The surface that this nanobody faces poses a mixed chemical problem: a glycine-containing loop with exposed backbone, acidic side chains nearby, and a helix with both greasy and polar residues. It belongs to a DUF1902 domain-containing protein from Rhodopila globiformis. All structures and binding effects here are model predictions, and experiments might show otherwise.

Target sequence: MERMMADQPLGHDKPGADDMGSLQVQAHWDAAAEVWWAESDDLPGLATEAPSFPELMTHIKSLAPTIIRENLGRRPDGLSVRVAGNASEETFKING

Starting nanobody: EVQLVESGGGLVQAGGSLRLSCVASGITIRGEALAWYRQPPGNERDWVATILHDRTEYADSVKGRFTVSRDNAKNTLYLQMNSLEPEDTATYYCWDLYRQIWGQGTLVTVSS

Folding the sequences together gives this model.
């Protein structure tokens, strides 16, 4: 189900509804432990770490649907998650 | 085989305290992200608390009353519950975030 093209709100390239629905995750580099770790006020209870940002993203993509469903009581389909840290950023949309 | 087994549930009066345990086997909990959830009778499961290393996070409904902790030597996750209210009545589950496995649950009943 797609909804980004009507009156051209921010669509897939710039979806207004998806941007307003984006859940924010903060990523941090811990130099002493040599890991990236994640936290989020929007995804309460999210906790994960990884030795690289791409691996952290893999963990977050795996966990986010469960956190959204179990901790927020929301359907994860169609929600977007933006992950950002120092000089690194990636957004993904959860697909059903 | 990886298992999480909860214990310590029971009947307690409002205002009382209880400590739940979750013993892990088949994995070491050091470095795992672990969580407590609860399912009130007839309701959906609610997140309670998460711990990774020394970082903890709590649901608003339990902040200040519940404390999550772990003992790596005993491979055990704990939930200390203070100032219990009837609304805390639920089956409490531990959960390993990385492996996405649940324990079998332990029932806590808080009577007025």
């Amino acid at each position: 189900m797609e909804r980004m093209m009507a009156d051209q709100p921010l669509g897939h390239d710039k979806p207004g509804a998806d941007d307003m629905g984006s859940l924010q995750v903060q990523a941090h580099w811990d130099a002493a432990a040599e890991v990236w770790w994640a936290e989020s006020d929007d995804l309460p209870g999210l906790a994960t770490e990884a030795p690289s940002f791409p691996e952290l993203m893999t963990h977050i993509k795996s966990l986010a649907p469960t956190i959204i469903r179990e901790n927020l009581g929301r359907r994860p389909d169609g929600l977007s998650v933006r992950v950002a840290g120092n000089a690194s950023e990636e957004t993904f949309k959860i697909n059903g | 085989e990886v298992q999480l087994v909860e214990s310590g549930g029971g009947l307690v009066q409002a205002g009382g305290s209880l400590r739940l345990s979750c013993v892990a086997s088949g994995i070491t909990i050091r470095g795992e992200a672990l969580a407590w959830y609860r399912q009130p009778p007839g309701n959906e499961r609610d997140w309670v608390a998460t711990i990774l290393h020394d970082r903890t996070e709590y649901a608003d409904s339990v902040k200040g009353r519940f404390t999550v902790s772990r003992d790596n030597a005993k491979n055990t996750l704990y939930l200390q519950m203070n100032s219990l209210e009837p609304e805390d009545t639920a089956t409490y589950y531990c959960w390993d975030l990385y492996r996405q496995i649940w324990g079998q649950g332990t029932l806590v009943t808080v009577s007025s």

Residues are numbered sequentially along each chain, with no antibody numbering scheme. Each mutant is made from, and compared with, the best design so far, called the template.

Problem: Binder Ala33, in CDR1, packs against target Ala47. Would mutating alanine 33 to isoleucine weaken predicted binding?

Solution: Yes, greatly. The mutant has no reliable docked arrangement, perhaps because a branched side chain cannot fit where a methyl group sat.

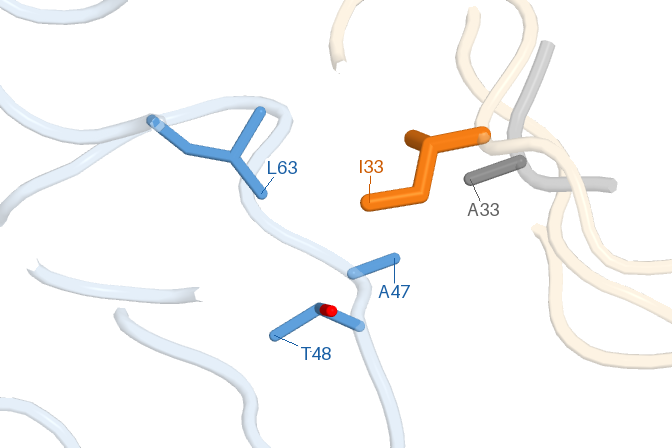
Alanine 33 to isoleucine, with the old side chain gray, the new one orange, and target Ala47, Thr48 and Leu63 blue. Dashes in these pictures mark polar contacts in a single prediction; a bond that most other predictions lack is treated as absent in the text.

Problem: Binder Thr50, in CDR2, rests on target Gly45 and hydrogen-bonds to its backbone. Should threonine 50 to proline be avoided?

Solution: Yes, predicted binding drops sharply, and no convincing complex forms. Proline cannot donate a hydrogen bond and may distort the binder's strand.

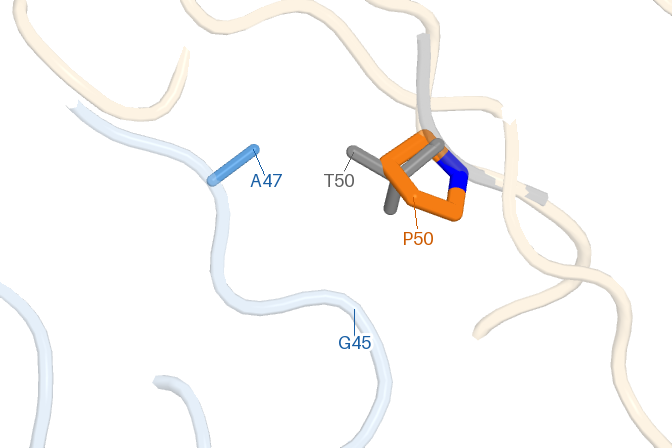
Threonine 50 to proline, overlaid on the template's pose, with target Gly45 and Ala47.

Problem: Binder His53, in CDR2, hydrogen-bonds to target Glu49. Could you help me check whether histidine 53 to arginine makes a better binder?

Solution: Yes, it is predicted to be better, and becomes the template. Arg53 lies against Glu49 and forms a salt bridge with it. A long, reliably positive side chain probably suits this carboxylate better than a mostly neutral histidine.

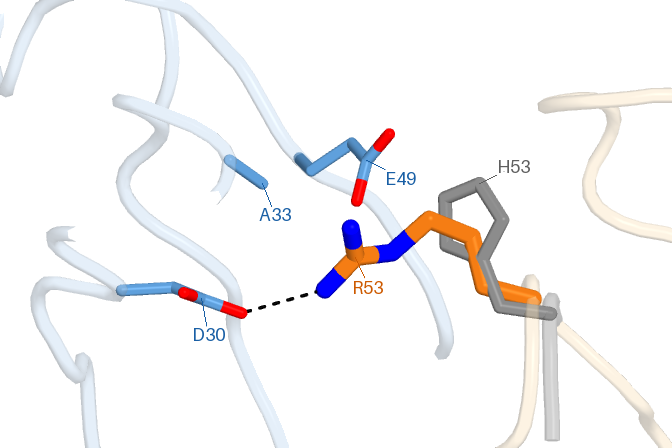
Histidine 53 to arginine, with target Asp30, Ala33 and Glu49.

Problem: Tell me whether threonine 50 to leucine, at the binder's hydrogen bond to target Gly45, affects binding.

Solution: It seems to: predicted binding weakens greatly, and the docking becomes uncertain. Leucine adds bulk and offers the target backbone no polar partner, either of which could hurt.

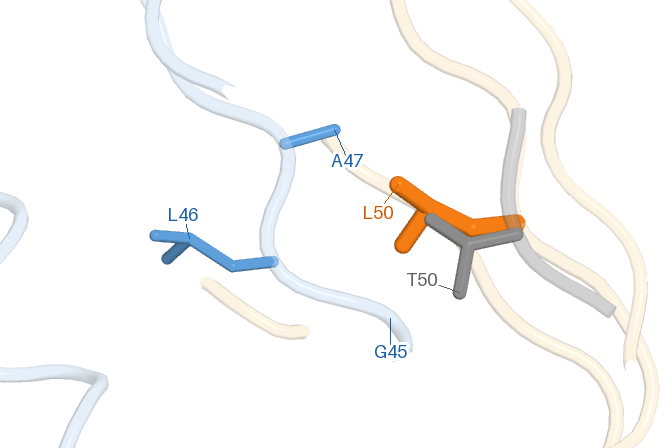
Threonine 50 to leucine, with target Gly45, Leu46 and Ala47.

Problem: Would threonine 50 to asparagine, putting an amide where the binder meets target Gly45, bind less well than the template?

Solution: Yes, less well in the prediction. Asn50 keeps the hydrogen bond but packs on target Ala47 instead. Binder Glu57 loses target Pro44 and Gly45 and ends up near the like-charged target Glu39. A hydrogen bond alone is apparently not enough.

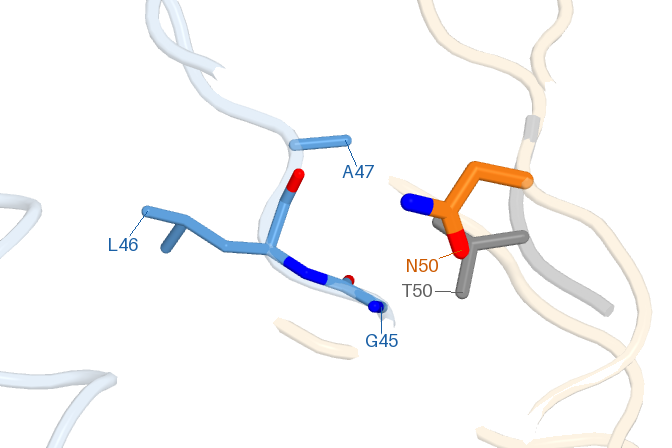
Threonine 50 to asparagine, with target Gly45, Leu46 and Ala47.

Problem: Binder Arg53 forms a salt bridge with target Glu49. Should arginine 53 to glycine be avoided?

Solution: Yes, modelled binding falls steeply, with no dependable complex. Glycine removes the charge pair and may also loosen the loop.

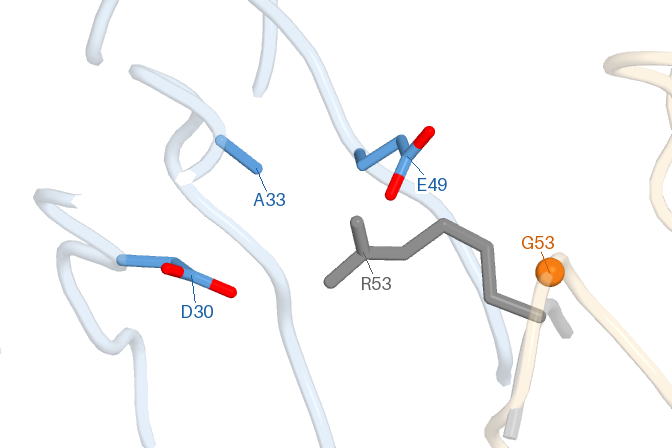
Arginine 53 to glycine, with target Asp30, Ala33 and Glu49.

Problem: Please check threonine 50 to tyrosine, which changes the binder residue resting on target Gly45. Is this mutant the better binder?

Solution: No, it is predicted to be far poorer, and its placement is uncertain. Tyrosine has a hydroxyl too, but probably carries it too far out to stand in for threonine's.

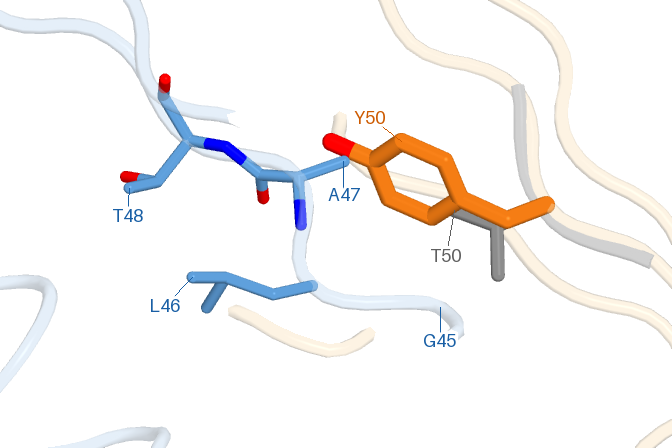
Threonine 50 to tyrosine, overlaid on the template's pose, with target Gly45 through Thr48.

Problem: Binder Gln100, in CDR3, only grazes target Thr66 in this template. Tell me whether glutamine 100 to asparagine matters.

Solution: It seems to: predicted binding weakens. Asn100 grazes Thr66 just as lightly, so local contacts do not explain the result. Elsewhere, binder Trp95 and Tyr98 gain packing on the target helix, while binder Glu57 lets go of target Pro44 and Gly45.

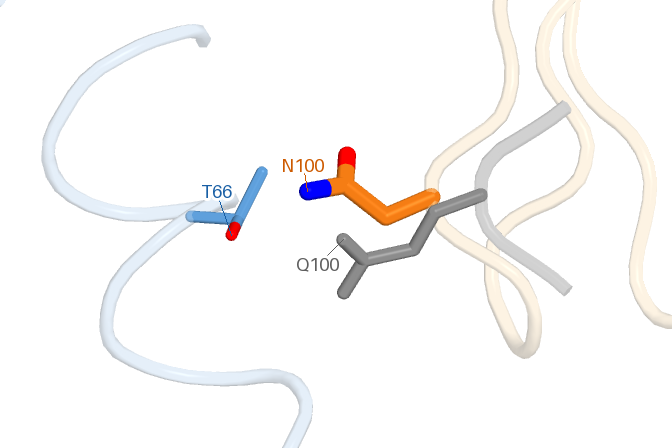
Glutamine 100 to asparagine, with target Thr66.

Problem: Would arginine 53 to tyrosine, replacing the binder's charged partner for target Glu49, bind less well?

Solution: Yes, far less well by prediction, with no trustworthy docking. A rigid, neutral ring seems a poor replacement for a flexible cation here.

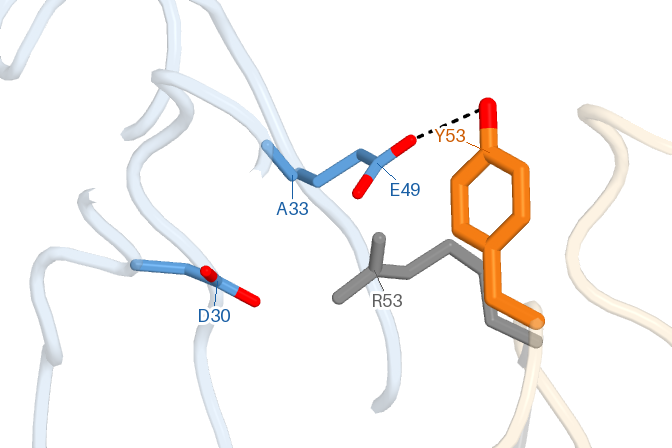
Arginine 53 to tyrosine, with target Asp30, Ala33 and Glu49.

Problem: Binder Glu57, in CDR2, packs on target Pro44 and hydrogen-bonds to the Gly45 backbone. Should glutamate 57 to glutamine be avoided?

Solution: No, it boosts predicted binding and is carried forward. Gln57 rests on target Gly45 and hydrogen-bonds to the backbones of both Gly45 and Leu46. The amide can donate as well as accept hydrogen bonds, and shedding a negative charge probably helps near an acidic surface.

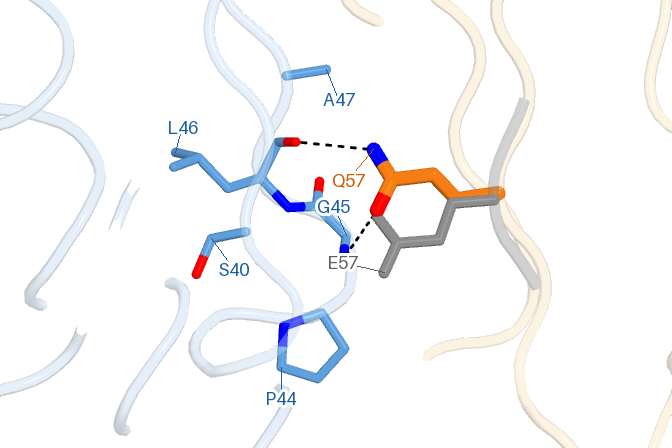
Glutamate 57 to glutamine, with target Ser40 and Pro44 through Ala47.

Problem: Binder Leu52, in CDR2, lies across target Ala47, Thr48 and Glu49. Could you check whether leucine 52 to phenylalanine makes a better binder?

Solution: No, the predicted binder is much poorer. Phe52 reaches target Trp37 but leaves Thr48, and the nanobody shifts. Binder Arg55 loses its salt bridge to target Glu49, and binder Gln57 its bond to target Leu46. The ring may be too large to sit here without displacing its neighbors.

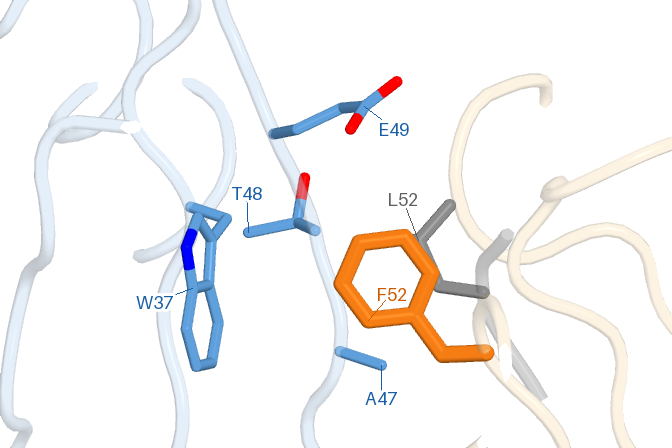
Leucine 52 to phenylalanine, with target Trp37, Ala47, Thr48 and Glu49.

Problem: Binder Leu97, in CDR3, only brushes target Gly45, Ala47 and Leu63. Tell me whether leucine 97 to serine affects binding.

Solution: It seems to: predicted binding improves greatly, and this mutant becomes the template. Ser97 packs on target Leu63, as binder Trp95 and Gln100 now do, and Gln100 gains a hydrogen bond to target Thr66. The smaller residue probably lets CDR3 settle against the helix, outweighing the lost salt bridge between binder Arg55 and target Glu49.

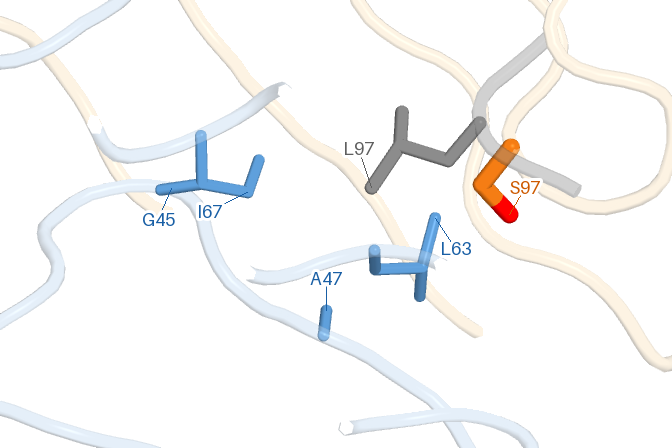
Leucine 97 to serine, with target Gly45, Ala47, Leu63 and Ile67.

Problem: Binder Thr50 still packs on target Gly45 and bonds to its backbone. Would threonine 50 to alanine bind less well?

Solution: Yes, much less well in the model. Ala50 keeps the packing but loses the hydrogen bond, suggesting that being small is not enough either.

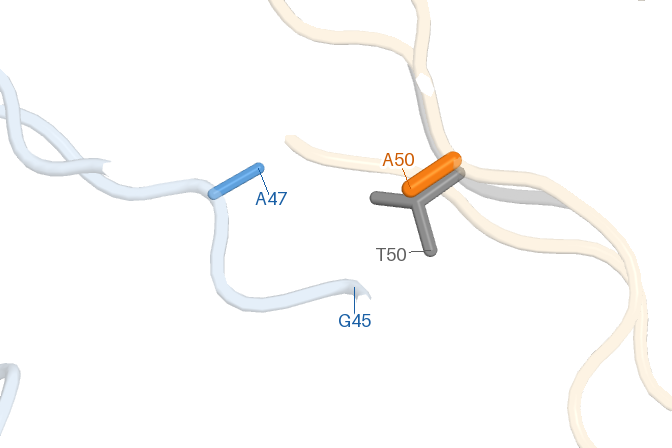
Threonine 50 to alanine, with target Gly45 and Ala47.

Problem: With Gln57 and Ser97 now in the binder, should threonine 50 to asparagine, opposite target Gly45, be avoided?

Solution: Yes, predicted binding drops, this time sharply. Asn50 bonds to Gly45 without packing on it, and binder framework residues Tyr37, Arg45 and Trp47 lose contacts with target Glu70 or Asn71. Threonine's shape seems to matter along with its polarity.

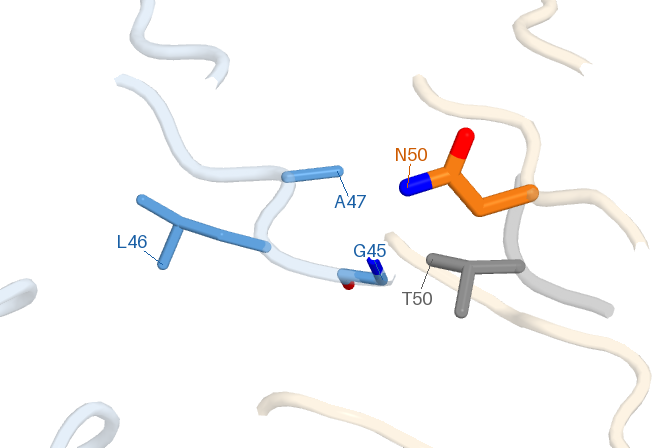
Threonine 50 to asparagine in the Ser97 template, with target Gly45, Leu46 and Ala47.

Problem: Binder Arg55, in CDR2, packs on target Trp37 and forms a salt bridge with target Asp30. Please check: does arginine 55 to tyrosine give a better binder?

Solution: No, the two are predicted to be on par, and the template stays. Tyr55 packs on target Trp37, Glu39 and Ala47. This broader contact may offset the missing salt bridge and binder Gln57's reduced hold on the target loop.

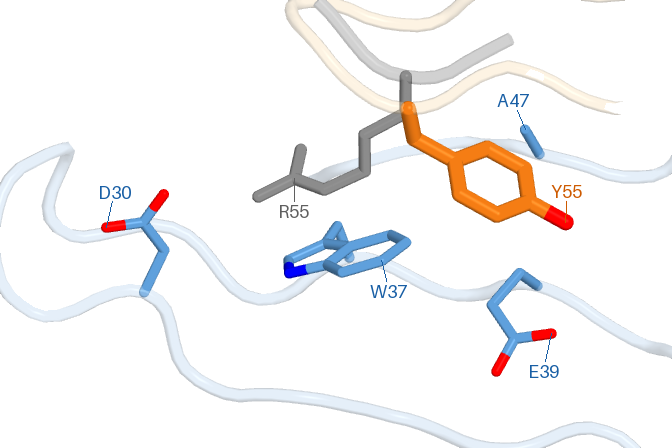
Arginine 55 to tyrosine, with target Asp30, Trp37, Glu39 and Ala47.

Problem: Binder Trp95, in CDR3, packs on target Leu63 and Thr66. Tell me whether tryptophan 95 to histidine affects binding.

Solution: It seems to: computed binding weakens greatly. His95 makes no lasting target contact, binder Ser97 leaves target Leu63, and binder Gln100 loses its bonds to target Ser62. The large indole probably anchors CDR3 on the helix.

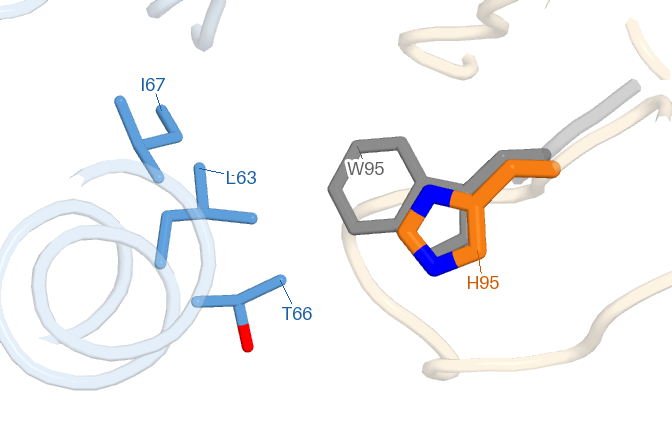
Tryptophan 95 to histidine, with target Leu63, Thr66 and Ile67.

Problem: Binder Leu52 still covers target Ala47, Thr48 and Glu49. In the Ser97 template, would leucine 52 to phenylalanine bind less well?

Solution: Yes, it is predicted to. Phe52 keeps those contacts and adds target Trp37, but the nanobody shifts again, and binder Thr50 loses its bond to target Gly45. Extra local contact appears to cost the wider fit.

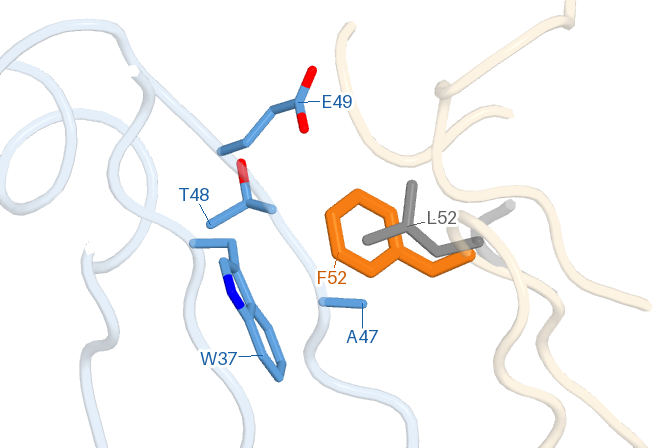
Leucine 52 to phenylalanine, with the old binder overlaid on the new pose, and target Trp37, Ala47, Thr48 and Glu49.

Problem: Binder Gln57 hydrogen-bonds to the backbone of target Gly45 and Leu46. Should glutamine 57 to arginine be avoided?

Solution: Yes, predicted binding drops. Arg57 instead forms salt bridges with target Glu39 and Asp41 and bonds to the backbone of target Ser40. The nanobody shifts, and its Tyr37 and Arg45 lose target Glu70. The new charge pairs may draw it out of a better position.

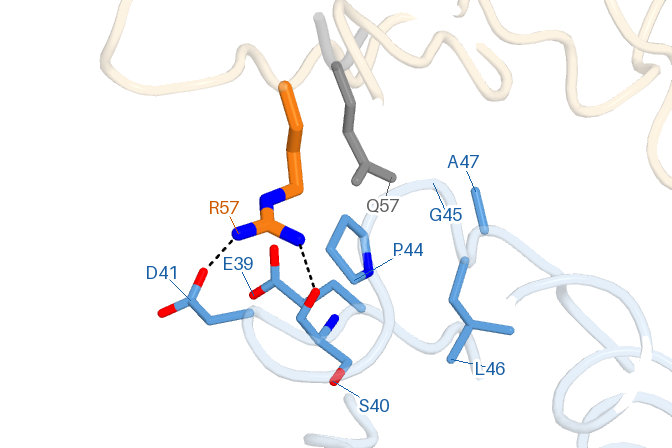
Glutamine 57 to arginine, with target Glu39 through Asp41 and Pro44 through Ala47.

Problem: Could you check threonine 50 to tyrosine in the Ser97 template, where binder Thr50 bonds to target Gly45? Is the mutant the better binder?

Solution: No, it is predicted to be far poorer. Tyr50 packs on target Gly45 and Ala47 without the hydrogen bond, and binder Gln57 loses its bond to target Leu46. The ring probably crowds the loop.

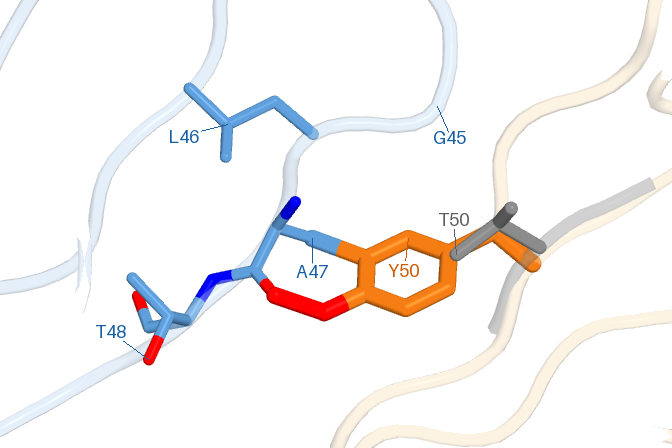
Threonine 50 to tyrosine in the Ser97 template, with target Gly45 through Thr48.

The best design carries histidine 53 to arginine, glutamate 57 to glutamine and leucine 97 to serine. It is predicted to bind far better than the starting nanobody, with a confidently modelled interface.

Final sequence: EVQLVESGGGLVQAGGSLRLSCVASGITIRGEALAWYRQPPGNERDWVATILRDRTQYADSVKGRFTVSRDNAKNTLYLQMNSLEPEDTATYYCWDSYRQIWGQGTLVTVSS

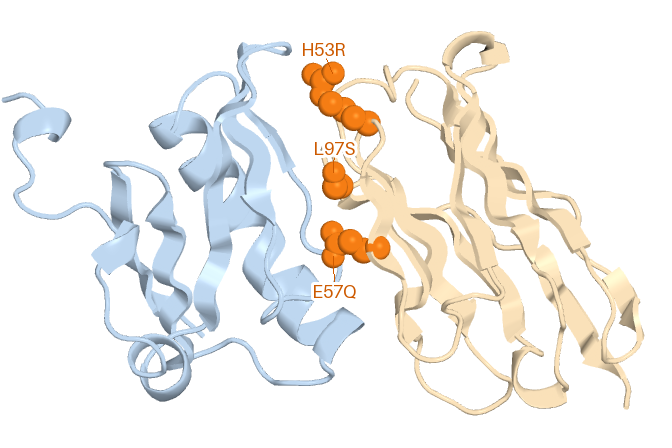
The final complex, with the target pale blue, the binder pale orange, and side chains that differ from the start as orange spheres.

Against the target's Gly45 loop, the predictions favor compact side chains and neutral hydrogen bonding: binder Ala33, Thr50, Leu52 and Gln57. They favor a positive Arg53 opposite target Glu49, while binder position 55 accepts arginine or tyrosine against target Trp37. On the target helix they favor a large Trp95 beside a small Ser97, with glutamine rather than asparagine at binder position 100. Binder Tyr37, Arg45 and Trp47 hold target Glu70 and Asn71, though none is tested by mutation.

The predictions argue against extra bulk at binder positions 33 and 52, every replacement tried for Thr50, glycine or tyrosine at 53, either charge at 57, and a smaller ring at 95. On this target, a new contact seems worthwhile only when the rest of the nanobody stays well seated.